Target, a cysteine-rich CPCC domain-containing protein from Bacillaceae (possibly a single domain of it): MNEKLFTCPCCGYKTLEERYNYETCLICKWMDDDIQEDFPDLKGGANEESLREAQKNFKEIGKCSKLLLHRESAPISQYEKDKDWKSLEQE

Starting binder, a nanobody (VHH): QLQLVESGGGLVQAGGSMRLSCAASGSISGYLMGWHRQAPGKQRELVAAISPDYTGIDDSVKGRFTISRDNTKNTVYLQMNSLKVEDTAVYYCARFDYGPRRRRYWGQGTQVTVSS

The two are predicted to dock like this:
């Protein structure tokens, strides 16, 4: 098991085993697309929603997309929130 | 296999302008296309991207660089104005496929050198 988890750019929890390889966050279901992180208003990458939209969705409904509400999230209590992470709204 | 060929690079004085072209051997219609750059000793960074529904420019070059496309010529352009020494880099064109076989196609790059 990888000892270090990387921060999901959508939800801020350390859920990713590697970065920028389209891994799906176990909590919010964001797919880790570096292009959408670099251009946070880009829609239609690995995720239909932009990163900005996905962060707003996570705050409101616990998932990066309303279309993924049926997907099971891993319990948030099992993951560390990155204290250095800030949402695009907080930046 | 899709091939991307950049052209238009070279030496330019600070404050000058340059237009890069990226000719694709196949269709670019419907795809996300991008320009990246890599300065010596730095990681490659996305500078601009364009798709049918989106145009993005990195904040460091916003207002100075413009990306555009001509689907009939399968060509993407990067217009660079008010060039600065820190814009010196190899510029790469890319196409990003998000289908079942996710692929990134890269050109060989074109050098842009901005002298003070």
């Amino acid at each position: 098991m990888n000892e270090k988890l990387f921060t999901c750019p959508c939800c801020g929890y350390k859920t990713l085993e590697e970065r920028y390889n389209y891994e799906t966050c176990l909590i919010c279901k964001w797919m880790d697309d570096d292009i959408q992180e670099d251009f946070p208003d880009l829609k239609g990458g690995a995720n239909e929603e932009s990163l900005r939209e996905a962060q707003k969705n996570f705050k409101e409904i616990g998932k990066c997309s309303k279309l993924l509400l049926h997907r099971e999230s891993a319990p948030i209590s099992q993951y560390e929130k990155d204290k250095d992470w800030k949402s695009l709204e907080q930046e | 296999q899709l091939q991307l060929v950049e052209s238009g690079g070279g030496l330019v004085q600070a404050g000058g302008s340059m237009r890069l072209s990226c000719a694709a051997s196949g269709s670019i219609s419907g795809y996300l296309m991008g320009w990246h750059r890599q300065a010596p000793g730095k990681q490659r960074e996305l500078v601009a991207a364009i798709s049918p529904d989106y145009t993005g420019i990195d904040d460091s070059v916003k207002g100075r660089f413009t990306i555009s496309r001509d689907n009939t010529k399968n060509t993407v352009y990067l217009q660079m104005n008010s060039l600065k020494v820190e814009d010196t880099a190899v510029y790469y064109c890319a196409r990003f496929d998000y289908g079942p076989r996710r692929r990134r196609y890269w050109g060989q790059g074109t050098q842009v050198t901005v002298s003070s």

The site combined a helical stretch of the target, bearing Asp34, Ile35 and Asp38, with Tyr22 on a strand and loop residues including Asp33, Phe39 and Asp41 through Ala46. It thus offered hydrophobic side chains interspersed with acidic ones. Residues are numbered sequentially along each chain, not by an antibody scheme. All structures and outcomes described here are computed predictions, plausible but unverified by measurement.

In the starting binder, framework Leu46 lay against target Ile35, Asp38 and Phe39, and Leu32 of CDR1 met target Leu42. In CDR2, Ala49 rested on target Phe39, and Tyr54 on target Phe39, Asp41 and Leu42. CDR3 contributed Phe96, Tyr98, Arg102 and Arg104. Each candidate was made by editing the incumbent, the best binder up to that point, and was compared with it.

The predicted effect of changing arginine 104 to tyrosine, in CDR3, was unfavorable for binding. The arginine had formed a salt bridge with target Asp34, hydrogen-bonded to target Tyr22 and leaned on target Ile35. The candidate could not be placed reliably, so its contacts were unknown, but tyrosine cannot form a salt bridge, and the lost charge was a likely cause. Arg104 was kept.

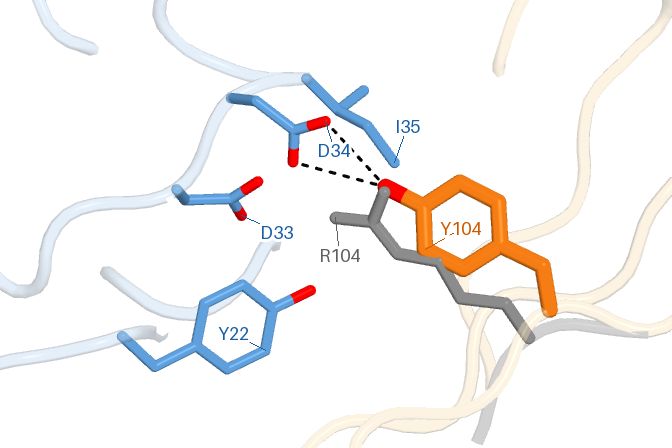
Arginine 104 (gray) to tyrosine (orange), with target Tyr22, Asp33, Asp34 and Ile35 in blue. In every panel, a dashed line is a polar contact in that particular model; the text counts only contacts that most of the models share.

Changing tyrosine 98 to arginine, also in CDR3, was predicted to reduce binding. The tyrosine had lain against target Tyr22, Asp33, Gly45 and Ala46, with a hydrogen bond to Asp33. No dependable arrangement emerged for the candidate, which was set aside. Despite the nearby acid, a flexible, charged side chain was apparently a poor substitute for the ring.

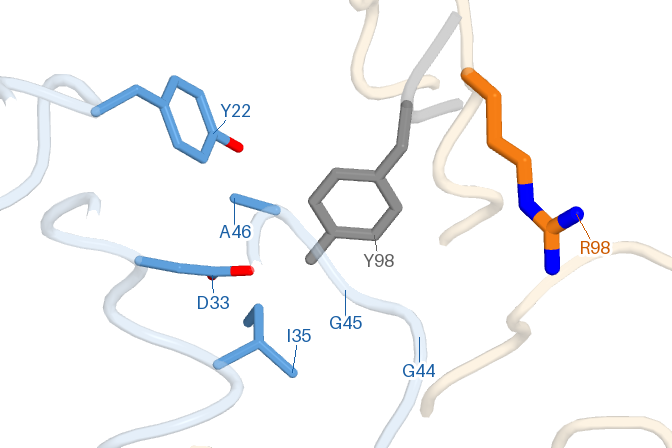
Tyrosine 98 to arginine, laid onto the incumbent's pose, with target Tyr22, Asp33, Gly45 and Ala46.

Applied to this binder, phenylalanine 96 to leucine was predicted to be neutral for binding. Either side chain at this CDR3 position rested against target Ile35, suggesting that the contact did not depend on an aromatic ring. With nothing gained, the starting design remained the incumbent.

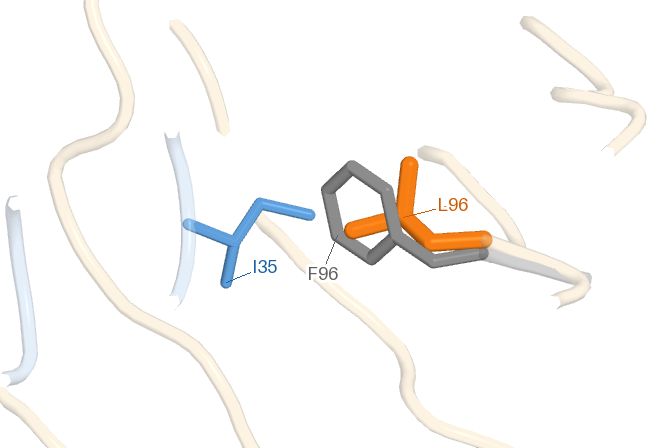
Phenylalanine 96 to leucine, beside target Ile35.

In the model, arginine 102 to proline appeared to leave the nanobody better at binding the target. This CDR3 residue sat against target Tyr22 both before and after, so the contacts did not explain the gain. Proline restricts the backbone and may have steadied the loop in a suitable shape. This candidate became the incumbent.

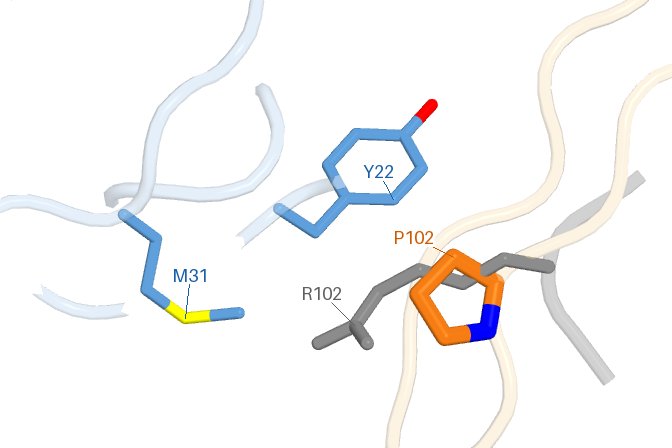
Arginine 102 to proline, with target Tyr22 and Met31.

Next to the incumbent, the candidate changing tyrosine 54 to arginine was predicted to bind far worse. The CDR2 tyrosine had covered target Phe39, Asp41 and Leu42, whereas the arginine candidate found no well-defined position on the target. A long, charged side chain was perhaps hard to accommodate against this largely hydrophobic patch. The edit was dropped.

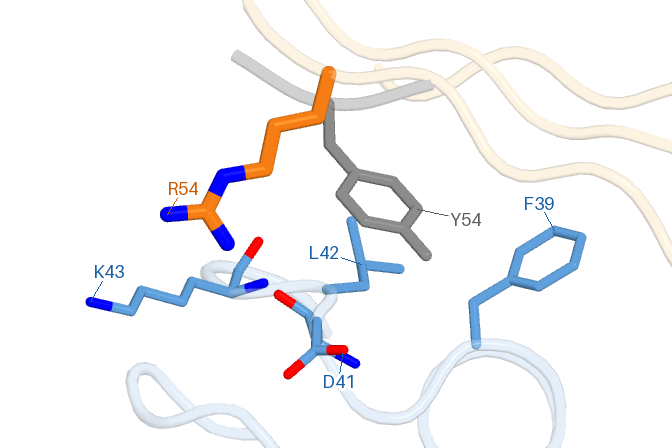
Tyrosine 54 to arginine, laid onto the incumbent's pose, with target Phe39, Asp41, Leu42 and Lys43.

Tyrosine 98 to arginine was tried again, now alongside binder Pro102, and its computed effect was strongly unfavorable for binding. The tyrosine had still contacted target Tyr22, Gly45 and Ala46 and hydrogen-bonded to target Asp33. With arginine, the complex was again too uncertain to interpret. The proline evidently did not compensate, and Tyr98 stayed.

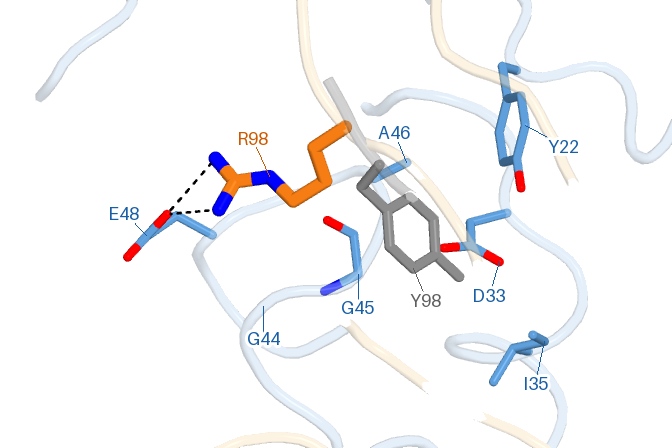
Tyrosine 98 to arginine, with target Tyr22, Asp33, Gly45, Ala46 and Glu48.

Changing tyrosine 54 to glycine was predicted to enhance binding greatly. The ring's packing against target Phe39, Asp41 and Leu42 disappeared, and the glycine only grazed target Leu42 and Lys43. Its CDR2 neighbors, however, became engaged: binder Ser51 hydrogen-bonded to the backbone of target Lys43 and met target Gly44, while binder Asp53 settled against Lys43. Elsewhere, binder Leu32 lost target Leu42, and binder Tyr98 lost both its packing and its hydrogen bond with target Asp33.

Because arginine had fared so badly here, merely removing the ring seemed insufficient. More probably, glycine's small size or backbone freedom let CDR2 fit closely against the target loop, showing how a residue with good contacts of its own might obstruct a better arrangement. The new incumbent carried Gly54 and Pro102.

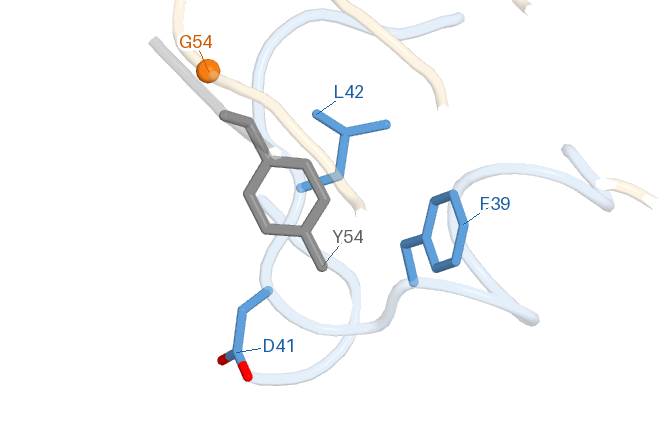
Tyrosine 54 to glycine, with target Phe39, Asp41 and Leu42.

Applied to this incumbent, glycine 56 to methionine was predicted to be highly detrimental to binding. The CDR2 glycine had lightly brushed target Phe39 and Leu42. Although methionine might seem suited to such hydrophobic neighbors, the candidate had no reliable placement. There may have been no room for a side chain, or the loop may have needed glycine's flexibility. Gly56 was retained.

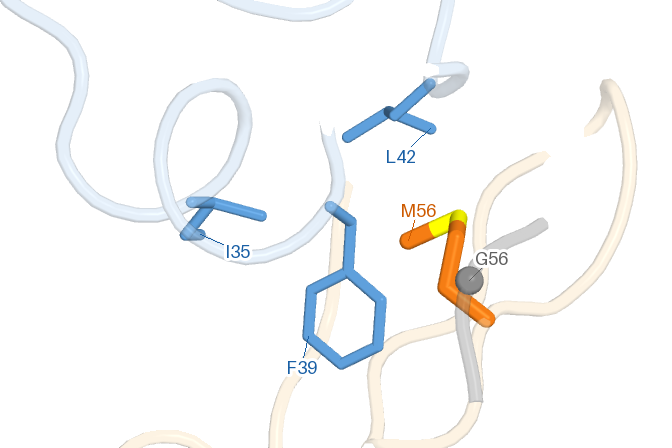
Glycine 56 to methionine, with target Ile35, Phe39 and Leu42.

In the model, arginine 104 to lysine left the nanobody no better or worse at binding. In this incumbent, the arginine hydrogen-bonded to the backbone of target Tyr20 and still formed its salt bridge with target Asp34, and lysine reproduced both interactions. Set beside the tyrosine result, this suggested that positive charge mattered more than the exact side chain. The incumbent was unchanged.

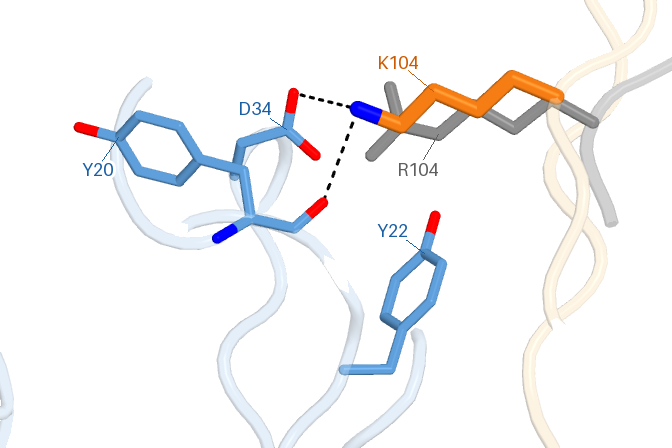
Arginine 104 to lysine, with target Tyr20, Tyr22 and Asp34.

Relative to the incumbent, the candidate changing aspartate 58 to phenylalanine was expected to bind worse. Both residues at this CDR2 position made only glancing contact with target Phe39, so the added ring gained no substantial aromatic packing. The contacts did not account for the decline, and the edit was not kept.

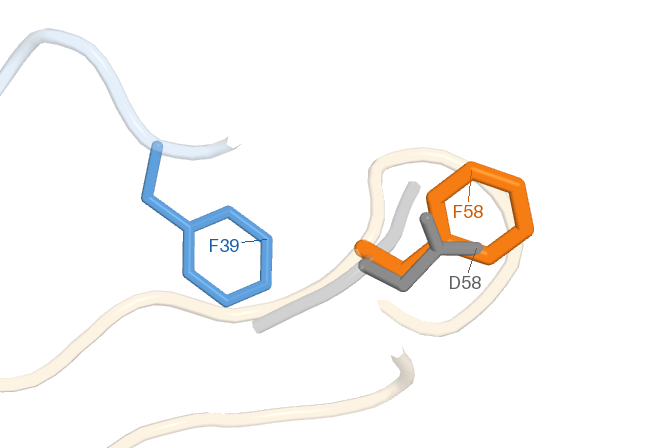
Aspartate 58 to phenylalanine, near target Phe39.

The predicted effect of isoleucine 57 to threonine, in CDR2, was neutral for binding. Each side chain only skimmed target Phe39, so a smaller, more polar residue presumably had little packing to lose. The incumbent kept Ile57.

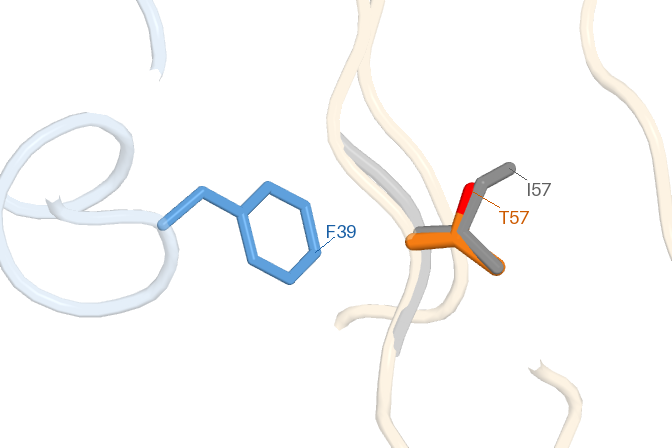
Isoleucine 57 to threonine, near target Phe39.

Tyrosine 98 to arginine, examined now in the binder carrying Gly54 and Pro102, was predicted to reduce binding. The tyrosine had rested on target Tyr22, Gly45 and Ala46. This time the arginine could be placed: it lay against Tyr22 and Ala46 and hydrogen-bonded to the target backbone at Gly45 and Ala46. Those bonds may not have repaid the cost of drawing a charged group out of water. The candidate was rejected.

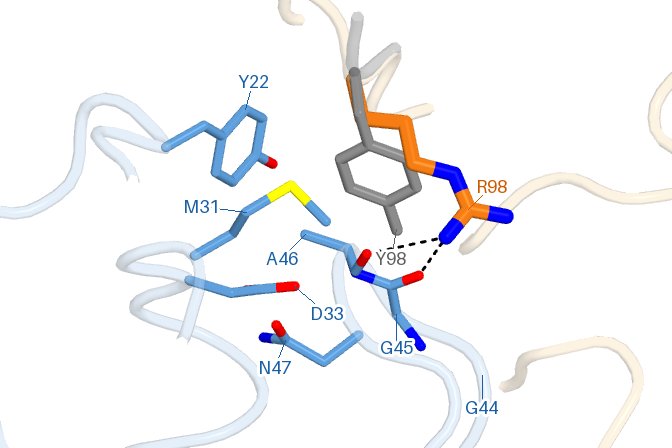
Tyrosine 98 to arginine, with target Tyr22, Met31, Asp33, Gly45 and Ala46.

Applied to the same incumbent, isoleucine 57 to tyrosine was predicted to be neutral for binding. The larger aromatic side chain remained, like isoleucine, at the fringe of target Phe39, so extra bulk appeared to add no useful contact. The edit was not carried forward.

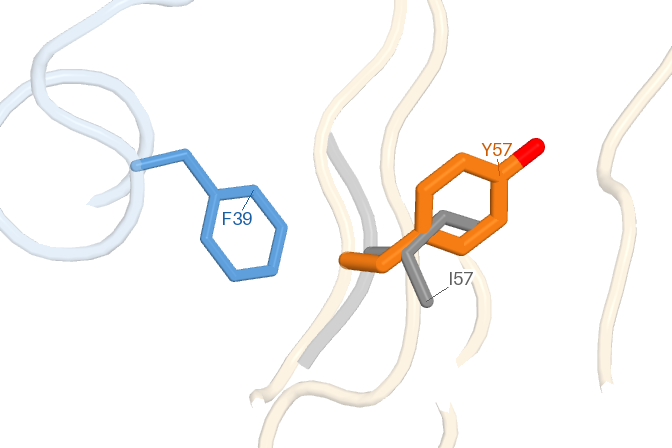
Isoleucine 57 to tyrosine, near target Phe39.

In the model, serine 51 to lysine appeared to leave the nanobody far worse at binding. The CDR2 serine had hydrogen-bonded to the backbone of target Lys43 and nestled against target Gly44, and no trustworthy complex was obtained with lysine. A short hydroxyl side chain suits such a close approach to a backbone, which the much longer lysine probably disrupted. Ser51 was kept.

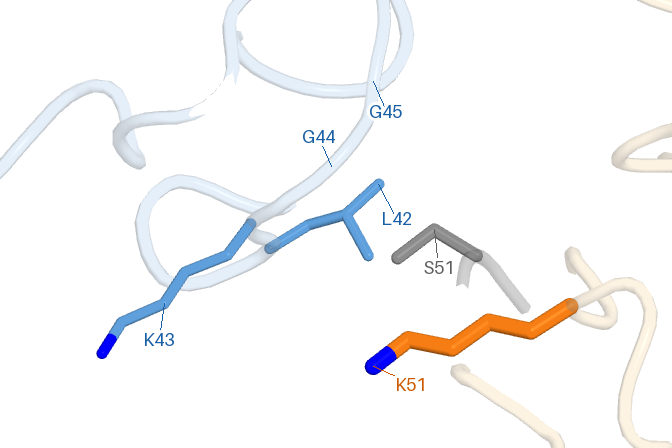
Serine 51 to lysine, with target Leu42, Lys43, Gly44 and Gly45.

Next to the incumbent, the candidate changing tyrosine 98 to methionine was predicted to bind about equally well. Methionine preserved the packing against target Tyr22, Gly45 and Ala46. Together with the arginine candidates, this implied that the position suited a sizable, uncharged side chain and, in this incumbent, needed neither ring nor hydroxyl. Tyr98 remained.

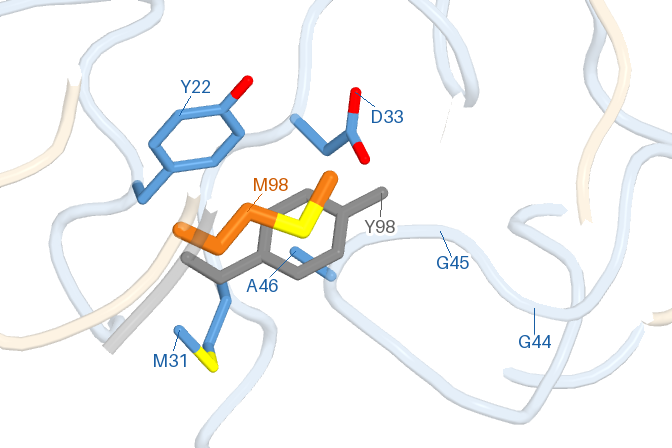
Tyrosine 98 to methionine, with target Tyr22, Met31, Asp33, Gly45 and Ala46.

For isoleucine 57 to methionine, the computed effect on binding was neutral, and the incumbent stood. Contact with target Phe39 was marginal before and after. The similar results with threonine, tyrosine and methionine suggested that this side chain contributed little to the interface.

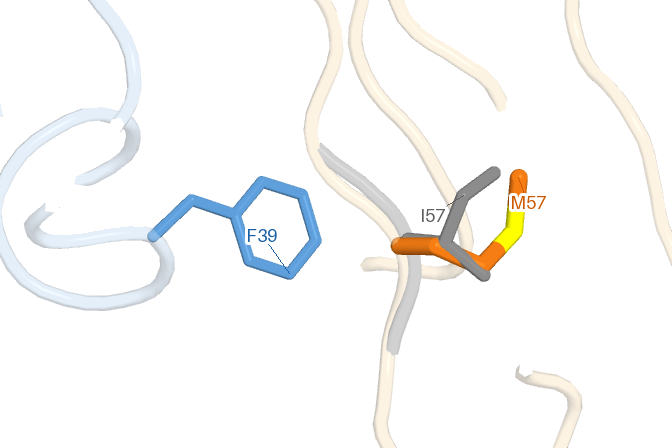
Isoleucine 57 to methionine, near target Phe39.

Changing arginine 101 to proline, in CDR3, was predicted to enhance binding. Neither residue made persistent contact with the target, but the adjacent binder Pro102 gained packing against target Asn21. The benefit was therefore probably indirect, with consecutive prolines holding the loop in a shape that fitted the site. This candidate became the incumbent.

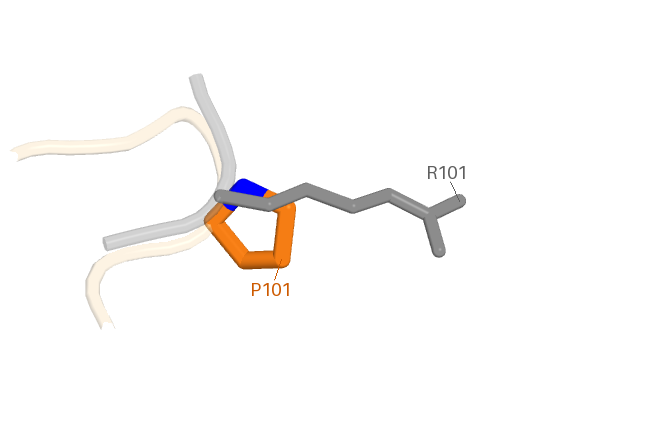
Arginine 101 to proline, with no target residue close enough to be drawn.

The best design overall combined tyrosine 54 to glycine, arginine 101 to proline and arginine 102 to proline. It was predicted to bind far better than the starting binder, and its interface was modelled with confidence.

Its sequence was: QLQLVESGGGLVQAGGSMRLSCAASGSISGYLMGWHRQAPGKQRELVAAISPDGTGIDDSVKGRFTISRDNTKNTVYLQMNSLKVEDTAVYYCARFDYGPPPRRYWGQGTQVTVSS

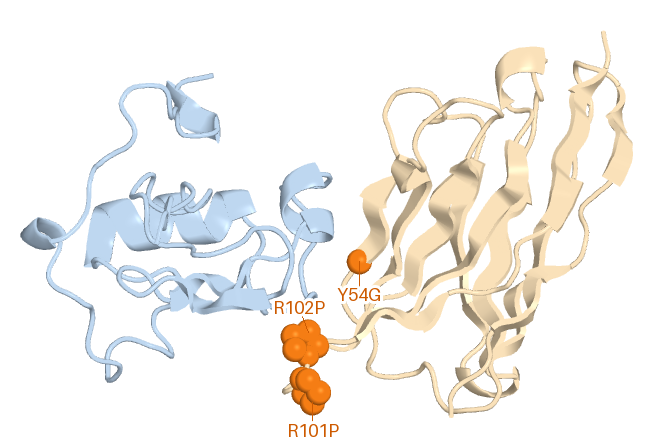
The whole final complex, with the target in pale blue, the binder in pale orange and the side chains that differ from the start as orange spheres.

Taken together, the predictions favored a binder that covered target Ile35 and Phe39 with nonpolar side chains. In the best design, binder Leu32, Leu46 and Phe96 met Ile35, while binder Leu46 and Ala49 met Phe39. Of these positions only 96 was varied, and leucine served about as well there. Elsewhere in CDR3, the predictions favored arginine or lysine at 104, facing target Asp34 and the Tyr20 backbone, and tyrosine or methionine at 98, against target Tyr22, Gly45 and Ala46. Proline was preferred to arginine at 101 and 102, with the latter position resting on target Asn21 and Tyr22.

In CDR2, the predictions favored small residues: glycine at 54 and 56, and serine at 51, which joined binder Asp53 in engaging target Lys43 and Gly44. Position 57 tolerated every replacement tried. The choices to avoid, on these predictions, were long side chains at binder positions 51, 54 and 56, phenylalanine at 58, arginine at 98 despite the target's nearby acids, and loss of the positive charge at 104.